Side-chain changes in a minibinder against a pyridoxamine 5'-phosphate oxidase N-terminal domain protein

This site posed a problem of mixed chemistry: a binder had to cover aromatic and aliphatic side chains on the target's strands and loops while also meeting a helical stretch rich in glutamate. Nonpolar groups generally gain from burial, whereas carboxylates need water or a polar partner. The target was a pyridoxamine 5'-phosphate oxidase N-terminal domain-containing protein from a Gammaproteobacteria bacterium. Every structure and every effect on binding described here was computed, and none was measured.

Target sequence: MAKRFNSEEERDLFLKEPRIASLMYWGAEPAPIGVPVWFEWDGKTVRMFAFRTTPKINHMKKNPNISVLAHNRIGEPEGWVAFDGIVRISDISVNEWRPFLDRVVPKYWDLSDPVYAEEIESWRAIPESFVWLDLNPVSIRSGGA

Starting binder sequence: MSFFFLTPKQRKSLRKLSKVFNKEISEVNESDLDDDEKSKIKILIFQNYIALLREVGFFFFFF

The predicted pose of the binder on its target:
């Protein structure tokens, strides 16, 4: 049977499509925790972001082992990519923040709607309230039909 | 693309809160405070903004 992705180029095209990924991390309880996340894959790093004060930041500082899963939307051909490794948490500079938001937010929000456009302007104004969650994967797994 | 259906009242409140937030951030940026103090105050302004958004039913579960 053929692989779902026959090259890194094919996999990377799949990852450029708008996809809500699942971030899996360890909290205080035995079961792992999964939450939805926005991401950008640049061929080397999975870049995510979060509010600085969200509880998942403290959990990931204590145990930085994570997995990030991106998969097909309902109605697309079956496919998925998973990234495993150690998350790095770092401060955001305005020089990185605004271009990142310009590339990533339109994948997820319709910015012709003034509610979402105004919200992103508020985020652009305060990079200090967010942190990067960066993953250079130790393992990339994939599959599908 | 929207996570929530927003009522007209919720949309109006969200837009008003966003404008107040941006004004407050601009005032801090224009102040004579040093960069570390500006950052601390802006983080508190954002935390209050998020709390006010939650009062009108708007949540950012993805972040």
């Amino acid at each position: 049977m053929a692989k779902r992705f026959n090259s890194e180029e094919e996999r990377d095209l799949f990852l450029k499509e708008p996809r809500i990924a699942s971030l899996m991390y360890w909290g205080a309880e035995p079961a792992p925790i999964g939450v939805p996340v926005w991401f950008e894959w640049d061929g080397k790093t999975v870049r995510m972001f979060a509010f600085r004060t969200t509880p998942k930041i403290n959990h990931m500082k204590k145990n930085p082992n994570i997995s990030v899963l991106a998969h097909n939307r309902i109605g697309e051909p079956e496919g998925w990519v998973a990234f495993d490794g150690i998350v790095r948490i770092s401060d955001i500079s305005v020089n990185e923040w605004r271009p990142f938001l310009d590339r990533v937010v339109p994948k997820y929000w319709d910015l012709s709607d003034p509610v979402y456009a105004e919200e992103i302007e508020s985020w652009r104004a305060i990079p200090e309230s967010f942190v990067w969650l960066d993953l250079n994967p130790v393992s990339i797994r994939s599959g599908g039909a | 693309m929207s996570f929530f259906f927003l009522t007209p009242k919720q949309r109006k409140s969200l837009r008003k809160l966003s404008k107040v937030f941006n004004k407050e951030i601009s005032e801090v940026n224009e102040s004579d405070l040093d960069d570390d103090e500006k950052s601390k105050i802006k983080i508190l302004i954002f935390q209050n903004y998020i709390a006010l958004l939650r009062e009108v039913g708007f949540f950012f579960f993805f972040f």

The 63-residue binder met the target through two helices and the loops at its ends, including a phenylalanine-rich C-terminal tail. Each step made one change to the current lead, the best design up to that point, and was compared with it.

The first step changed F to L at position 60, in the binder's tail, and was predicted to be neutral. F60 had packed against the target's F51, W109, E119 and W123, while leucine reached only F51 and W109. New contacts elsewhere, from binder Q47 to target T53 and binder F58 to target W109, may have compensated. The starting design remained the lead.

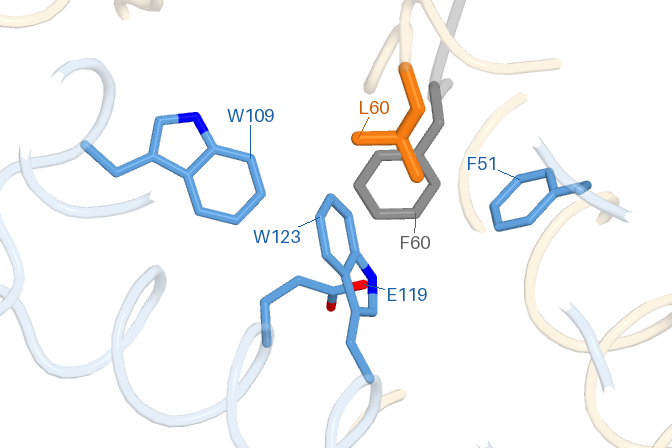
F to L at binder position 60, with the old side chain in gray, the new one in orange and target F51, W109, E119 and W123 in blue. Here and below, any dashes link polar atoms that lie close in one sampled model; the discussion ignores those that don't recur across predictions.

Changing F to L at position 46, in the second helix, ranked worse. The ring had lain against the target's F51, I126, S129 and F130, and with leucine the binder could not be placed reliably. A broad, flat side chain probably suited this largely nonpolar patch better. F46 was kept.

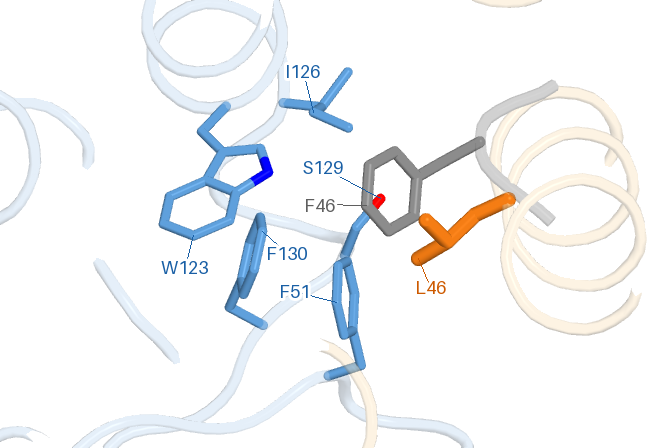
F to L at binder position 46, with target F51, W123, I126, S129 and F130.

R to V at position 15, in the first helix, was predicted to be beneficial. Arginine had packed on the target's P114, V115 and E118 and formed a salt bridge with E118. Valine gave up that bridge and P114 but still touched V115 and E118, while binder S18 and K19 gained packing on E118 and binder Y49 a hydrogen bond to target S122. The compact side chain may have let the helices settle more closely. This design became the current lead.

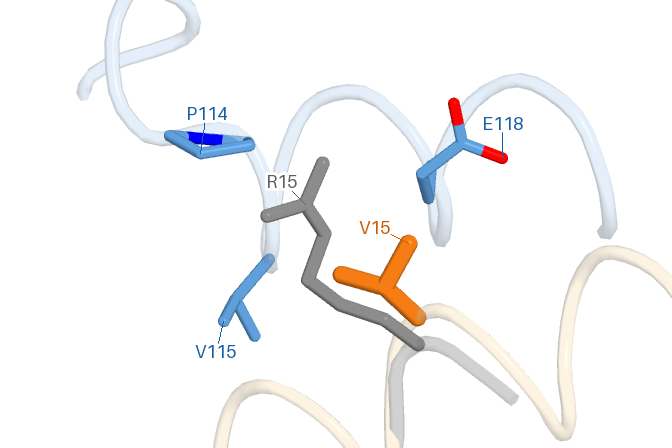
R to V at binder position 15, with target P114, V115 and E118.

With F to P at position 62, the design ranked far worse. This tail phenylalanine had covered the target's I20, P36 and W38, and the proline variant had no dependable binding pose. Proline both removes the aromatic surface and restricts the backbone, and either could have mattered. The change was discarded.

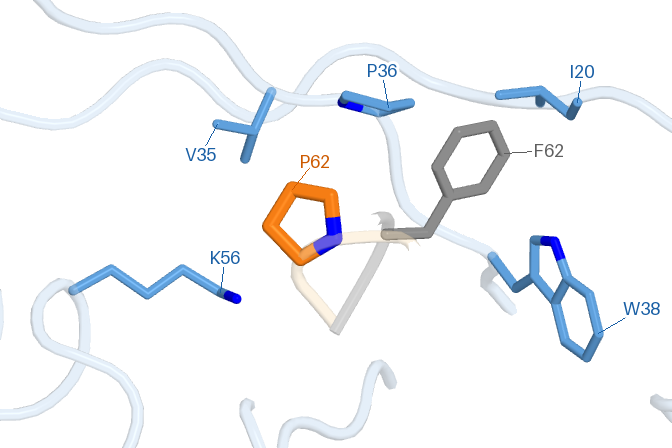
F to P at binder position 62, with target I20, P36 and W38 among the residues shown.

F to I at position 46 was predicted to be strongly deleterious. In the current lead, the ring touched the target's F51, W123, I126, S129 and F130, whereas isoleucine left the binder's placement uncertain. As with leucine, hydrophobicity alone seemed insufficient, and phenylalanine stayed.

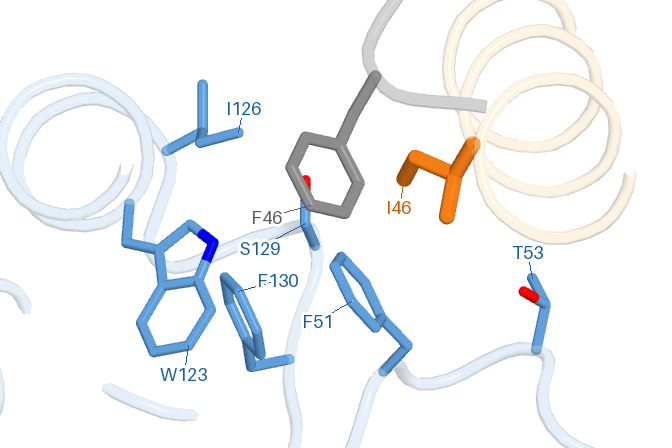
F to I at binder position 46, with target F51, W123, I126, S129 and F130 among the residues shown.

The next step, F to L at position 62, ranked far worse. No trustworthy pose emerged to replace the packing on target I20, P36 and W38. Leucine does not restrict the backbone as proline does, so the lost ring was the likelier common cause. The lead was unchanged.

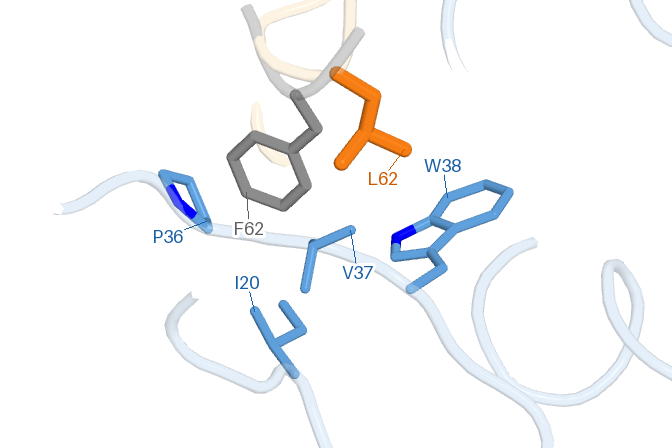
F to L at binder position 62, with target I20, P36, V37 and W38.

At the binder's C-terminus, F to I at position 63 ranked worse. F63 had sat among the target's W38, F49, F51 and W123, with its backbone hydrogen-bonded to the backbone of F51 and to K56. The isoleucine variant gave no reliable pose, so the loss could not be traced to any particular contact. It was not carried forward.

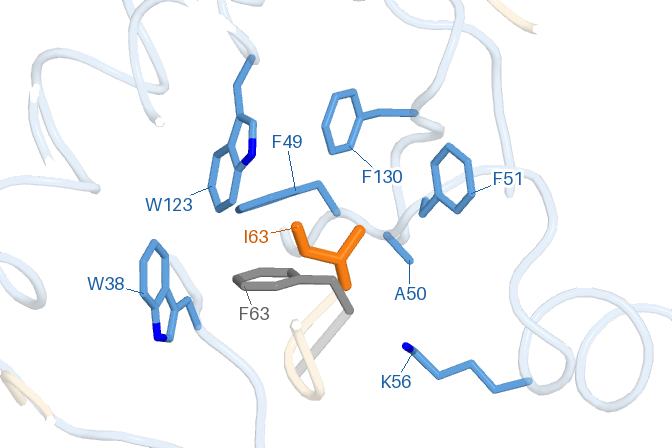
F to I at binder position 63, with target W38, F49, F51, K56 and W123 among the residues shown.

N to R at position 22, in the first helix, ranked far better. Asparagine had offered only a hydrogen bond to target S122. Arginine kept that bond, packed along the target's E121 and S122, and reached E118 with both a salt bridge and a hydrogen bond to its backbone. Binder S18 also gained a hydrogen bond to target E119. A long side chain ending in hydrogen-bond donors appeared well matched to this acidic helix, and R22 joined V15 in the current lead.

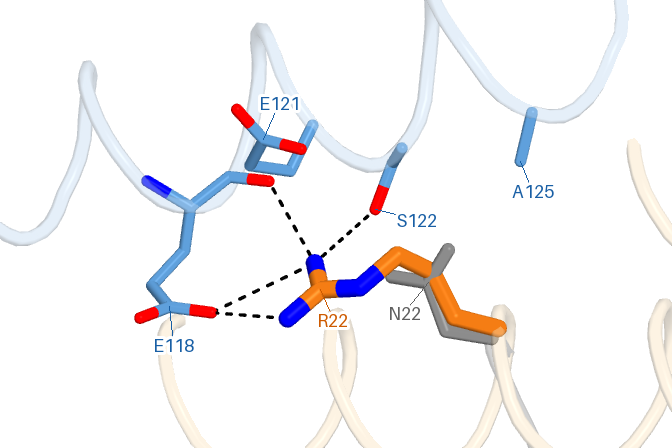
N to R at binder position 22, with target E118, E121, S122 and A125.

Changing F to T at position 46 was predicted to be strongly deleterious. Threonine touched the target's F51 and S129 and hydrogen-bonded to S129, but lost I126 and F130. The pose shifted, and binder V15, S18 and K19 all came off target E118, although binder I25 picked up target I126. The new polar bond apparently could not replace the ring, which was retained.

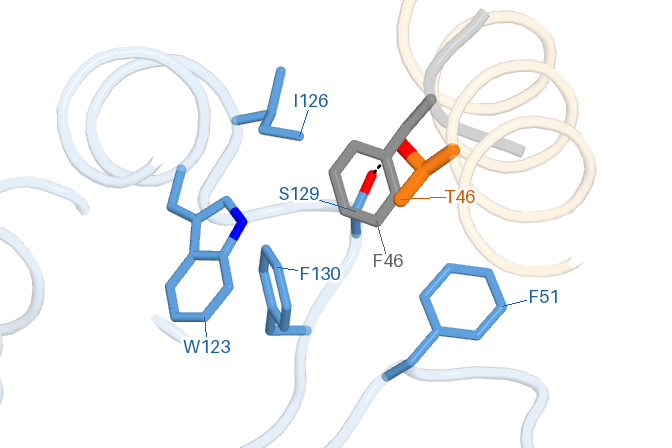
F to T at binder position 46, with target F51, W123, I126, S129 and F130.

F to H at position 58, in the tail, made no appreciable difference to the ranking. Phenylalanine had rested on target V115, while histidine only grazed target Y116, and the bond between binder S18 and target E119 disappeared. Neither lost contact seemed to contribute much. The current lead stood.

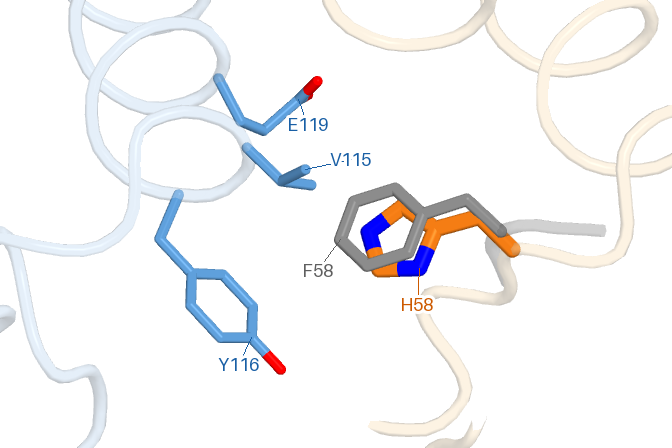
F to H at binder position 58, with target V115, Y116 and E119.

L to A at position 14, in the first helix, ranked better. Leucine had packed on target V115, whereas alanine made no lasting contact, and binder F58 gained packing on target E119. These contacts did not clearly explain the gain, though relief of crowding or alanine's preference for helices may have helped. A14 was carried forward with V15 and R22.

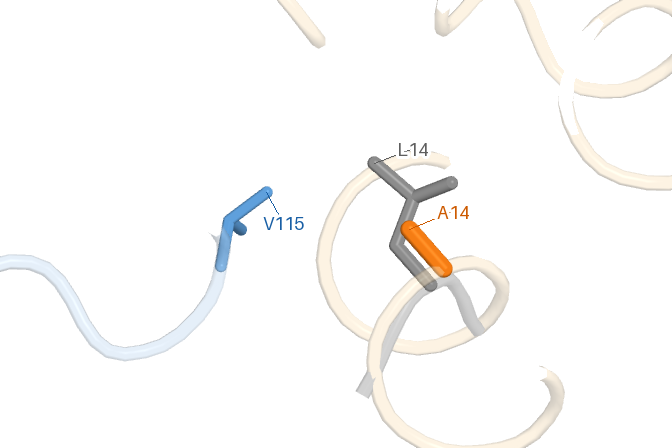
L to A at binder position 14, with target V115.

In the N-terminal loop, S to Y at position 2 was predicted to be neutral. Serine had hydrogen-bonded to target Y116 in the starting design but by now only brushed it. Tyrosine found no consistent partner, so its larger surface went unused and it was not adopted.

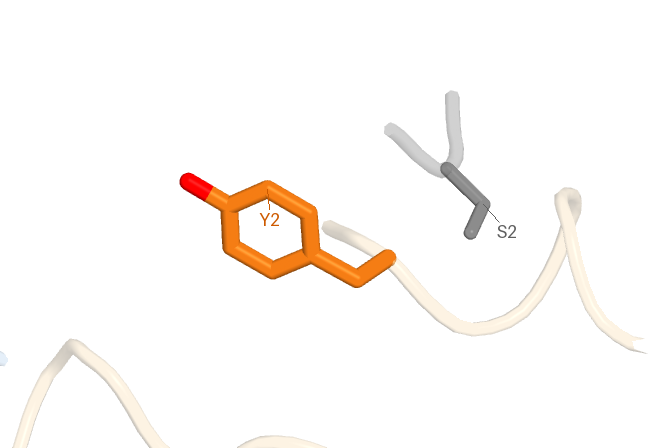
S to Y at binder position 2, with the old binder laid onto the new pose and no target residue close enough to draw.

K to I at position 42, in the second helix, ranked worse. Lysine had packed on target I126 and formed a salt bridge with target E128. Isoleucine touched both but could not pair with the charge. Binder I25 and S39 gained contacts with those same target residues, while binder I43 lost E128 and binder Y49 lost target S122. The missing salt bridge was a plausible cause, and K42 stayed.

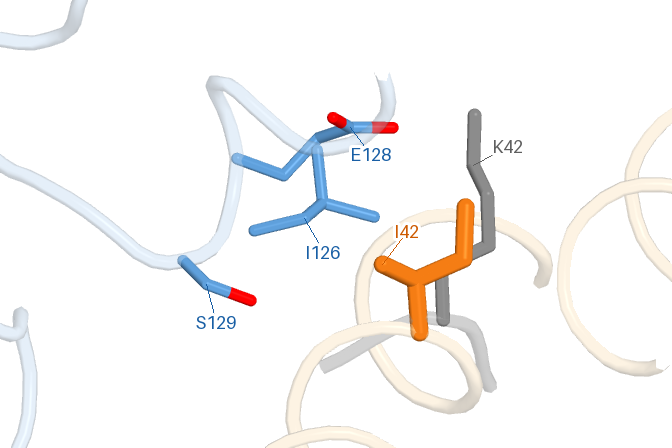
K to I at binder position 42, with target I126, E128 and S129.

F to N at position 3 left the ranking essentially unchanged. F3 had touched target W109 at the start but had no persistent contact in the current lead, and neither did asparagine. That probably explained why so different a side chain was tolerated. The lead was kept.

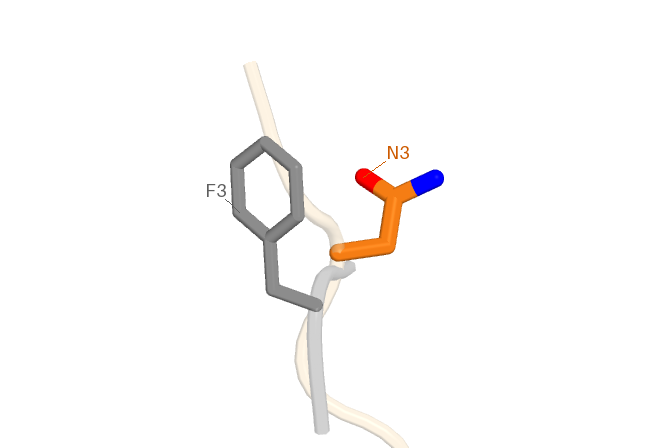
F to N at binder position 3, with no target residue close enough to draw.

Next door, F to Q at position 4 was predicted to be neutral. Phenylalanine had not stayed in contact with the target, while the glutamine variant formed a backbone hydrogen bond to target Y116. The bond brought no evident benefit, and the change was dropped.

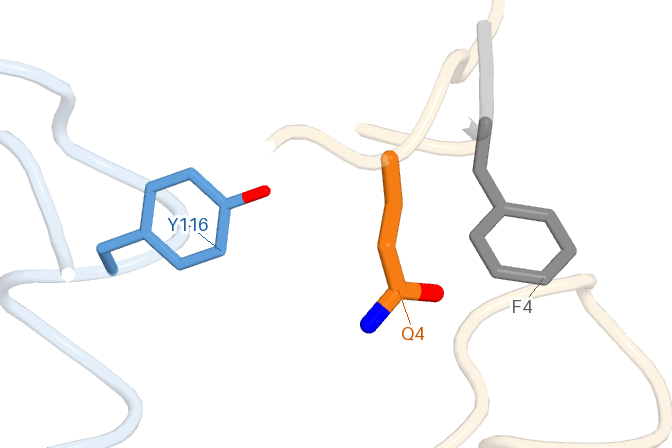
F to Q at binder position 4, with target Y116.

With F to E at position 63, the design ranked about the same. Glutamate kept packing on target F51 and the backbone bond to target K56, but lost the target's W38, F49 and W123 and the backbone pairing with F51. Binder F61 moved onto target I20 and P36, binder F62 left I20, and binder V15 gained target P114. This rearrangement may have compensated, though the contacts did not explain why glutamate was tolerated when isoleucine was not. F63 remained in the lead.

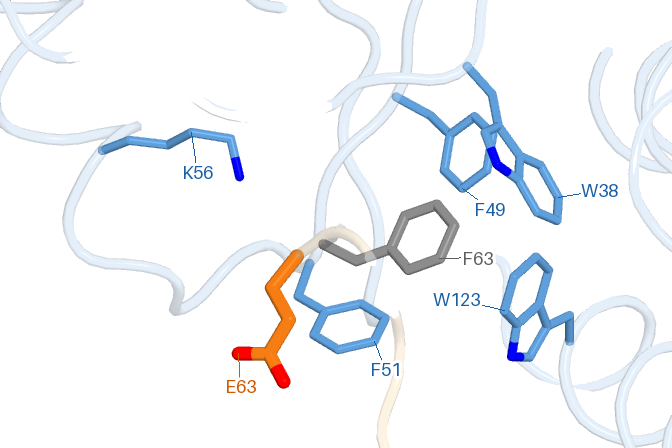
F to E at binder position 63, with target W38, F49, F51, K56 and W123.

R to Q at position 22 was predicted to be neutral. Glutamine preserved the packing on target E121 and S122 and the hydrogen bonds to S122 and the E118 backbone, and it replaced the salt bridge to E118 with a hydrogen bond. Arginine's advantage over asparagine therefore seemed to come more from reach and hydrogen bonding than from charge. R22 was retained.

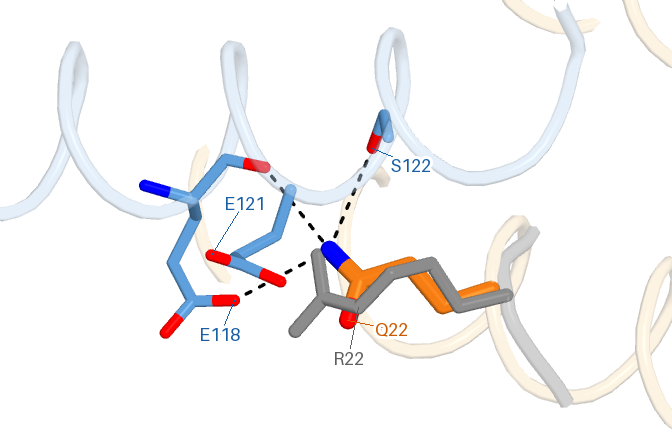
R to Q at binder position 22, with target E118, E121 and S122.

R to D at position 11, in the first helix, ranked worse. Arginine had formed a salt bridge with target D113 and packed on target V115. Aspartate kept only the packing and brought a like charge near D113. Binder L6 gained contact with V115, while binder F63 lost its backbone bond to target K56. The change was rejected.

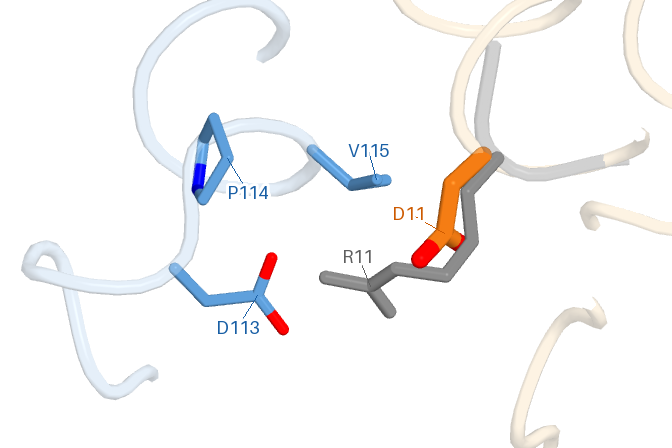
R to D at binder position 11, with target D113, P114 and V115.

R to F at position 11 was predicted to be deleterious. Phenylalanine, like aspartate, packed on target V115 without pairing with target D113. Since an uncharged replacement also fell short, the lost salt bridge explained both results better than repulsion alone. R11 stayed.

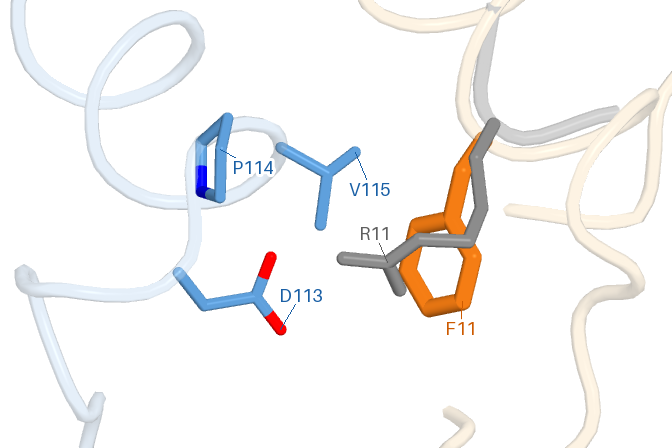
R to F at binder position 11, with target D113, P114 and V115.

The best design overall carried L to A at position 14, R to V at position 15 and N to R at position 22. It ranked far better than the start, and its interface was predicted with confidence.

Final binder sequence: MSFFFLTPKQRKSAVKLSKVFRKEISEVNESDLDDDEKSKIKILIFQNYIALLREVGFFFFFF

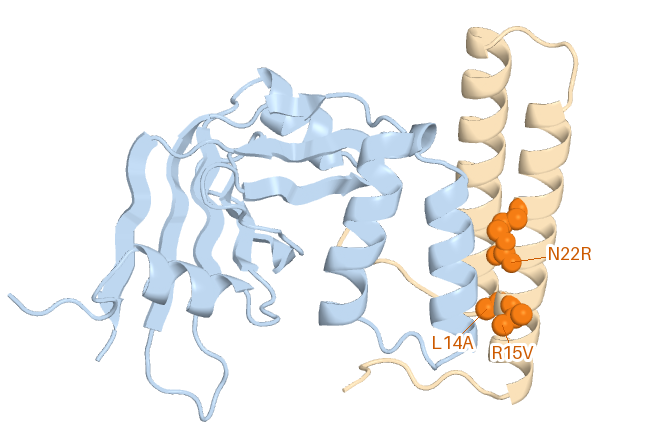
The final complex, with the target in pale blue, the binder in pale orange and the side chains that differ from the start as orange spheres.

On the target's nonpolar surface, the predictions favored aromatic rings at binder position 46, against target F51, I126 and F130, and at binder position 62, against target I20, P36 and W38. Every smaller, nonaromatic replacement tried at either position was disfavored. The rest of the tail was more forgiving: it accepted leucine at 60, histidine at 58 and glutamate at 63, though not isoleucine there. Binder positions 2 to 4 had little influence.

On the acidic surface, the predictions favored a long hydrogen-bonding side chain, arginine or glutamine, at binder position 22, facing target E118 and S122. They also favored positive charges at binder position 11, for target D113, and binder position 42, for target E128, with nonpolar replacements at either and an acid at 11 best avoided. Beside target V115, they preferred the smaller alanine and valine at binder positions 14 and 15 to the original leucine and arginine, even at the cost of a salt bridge.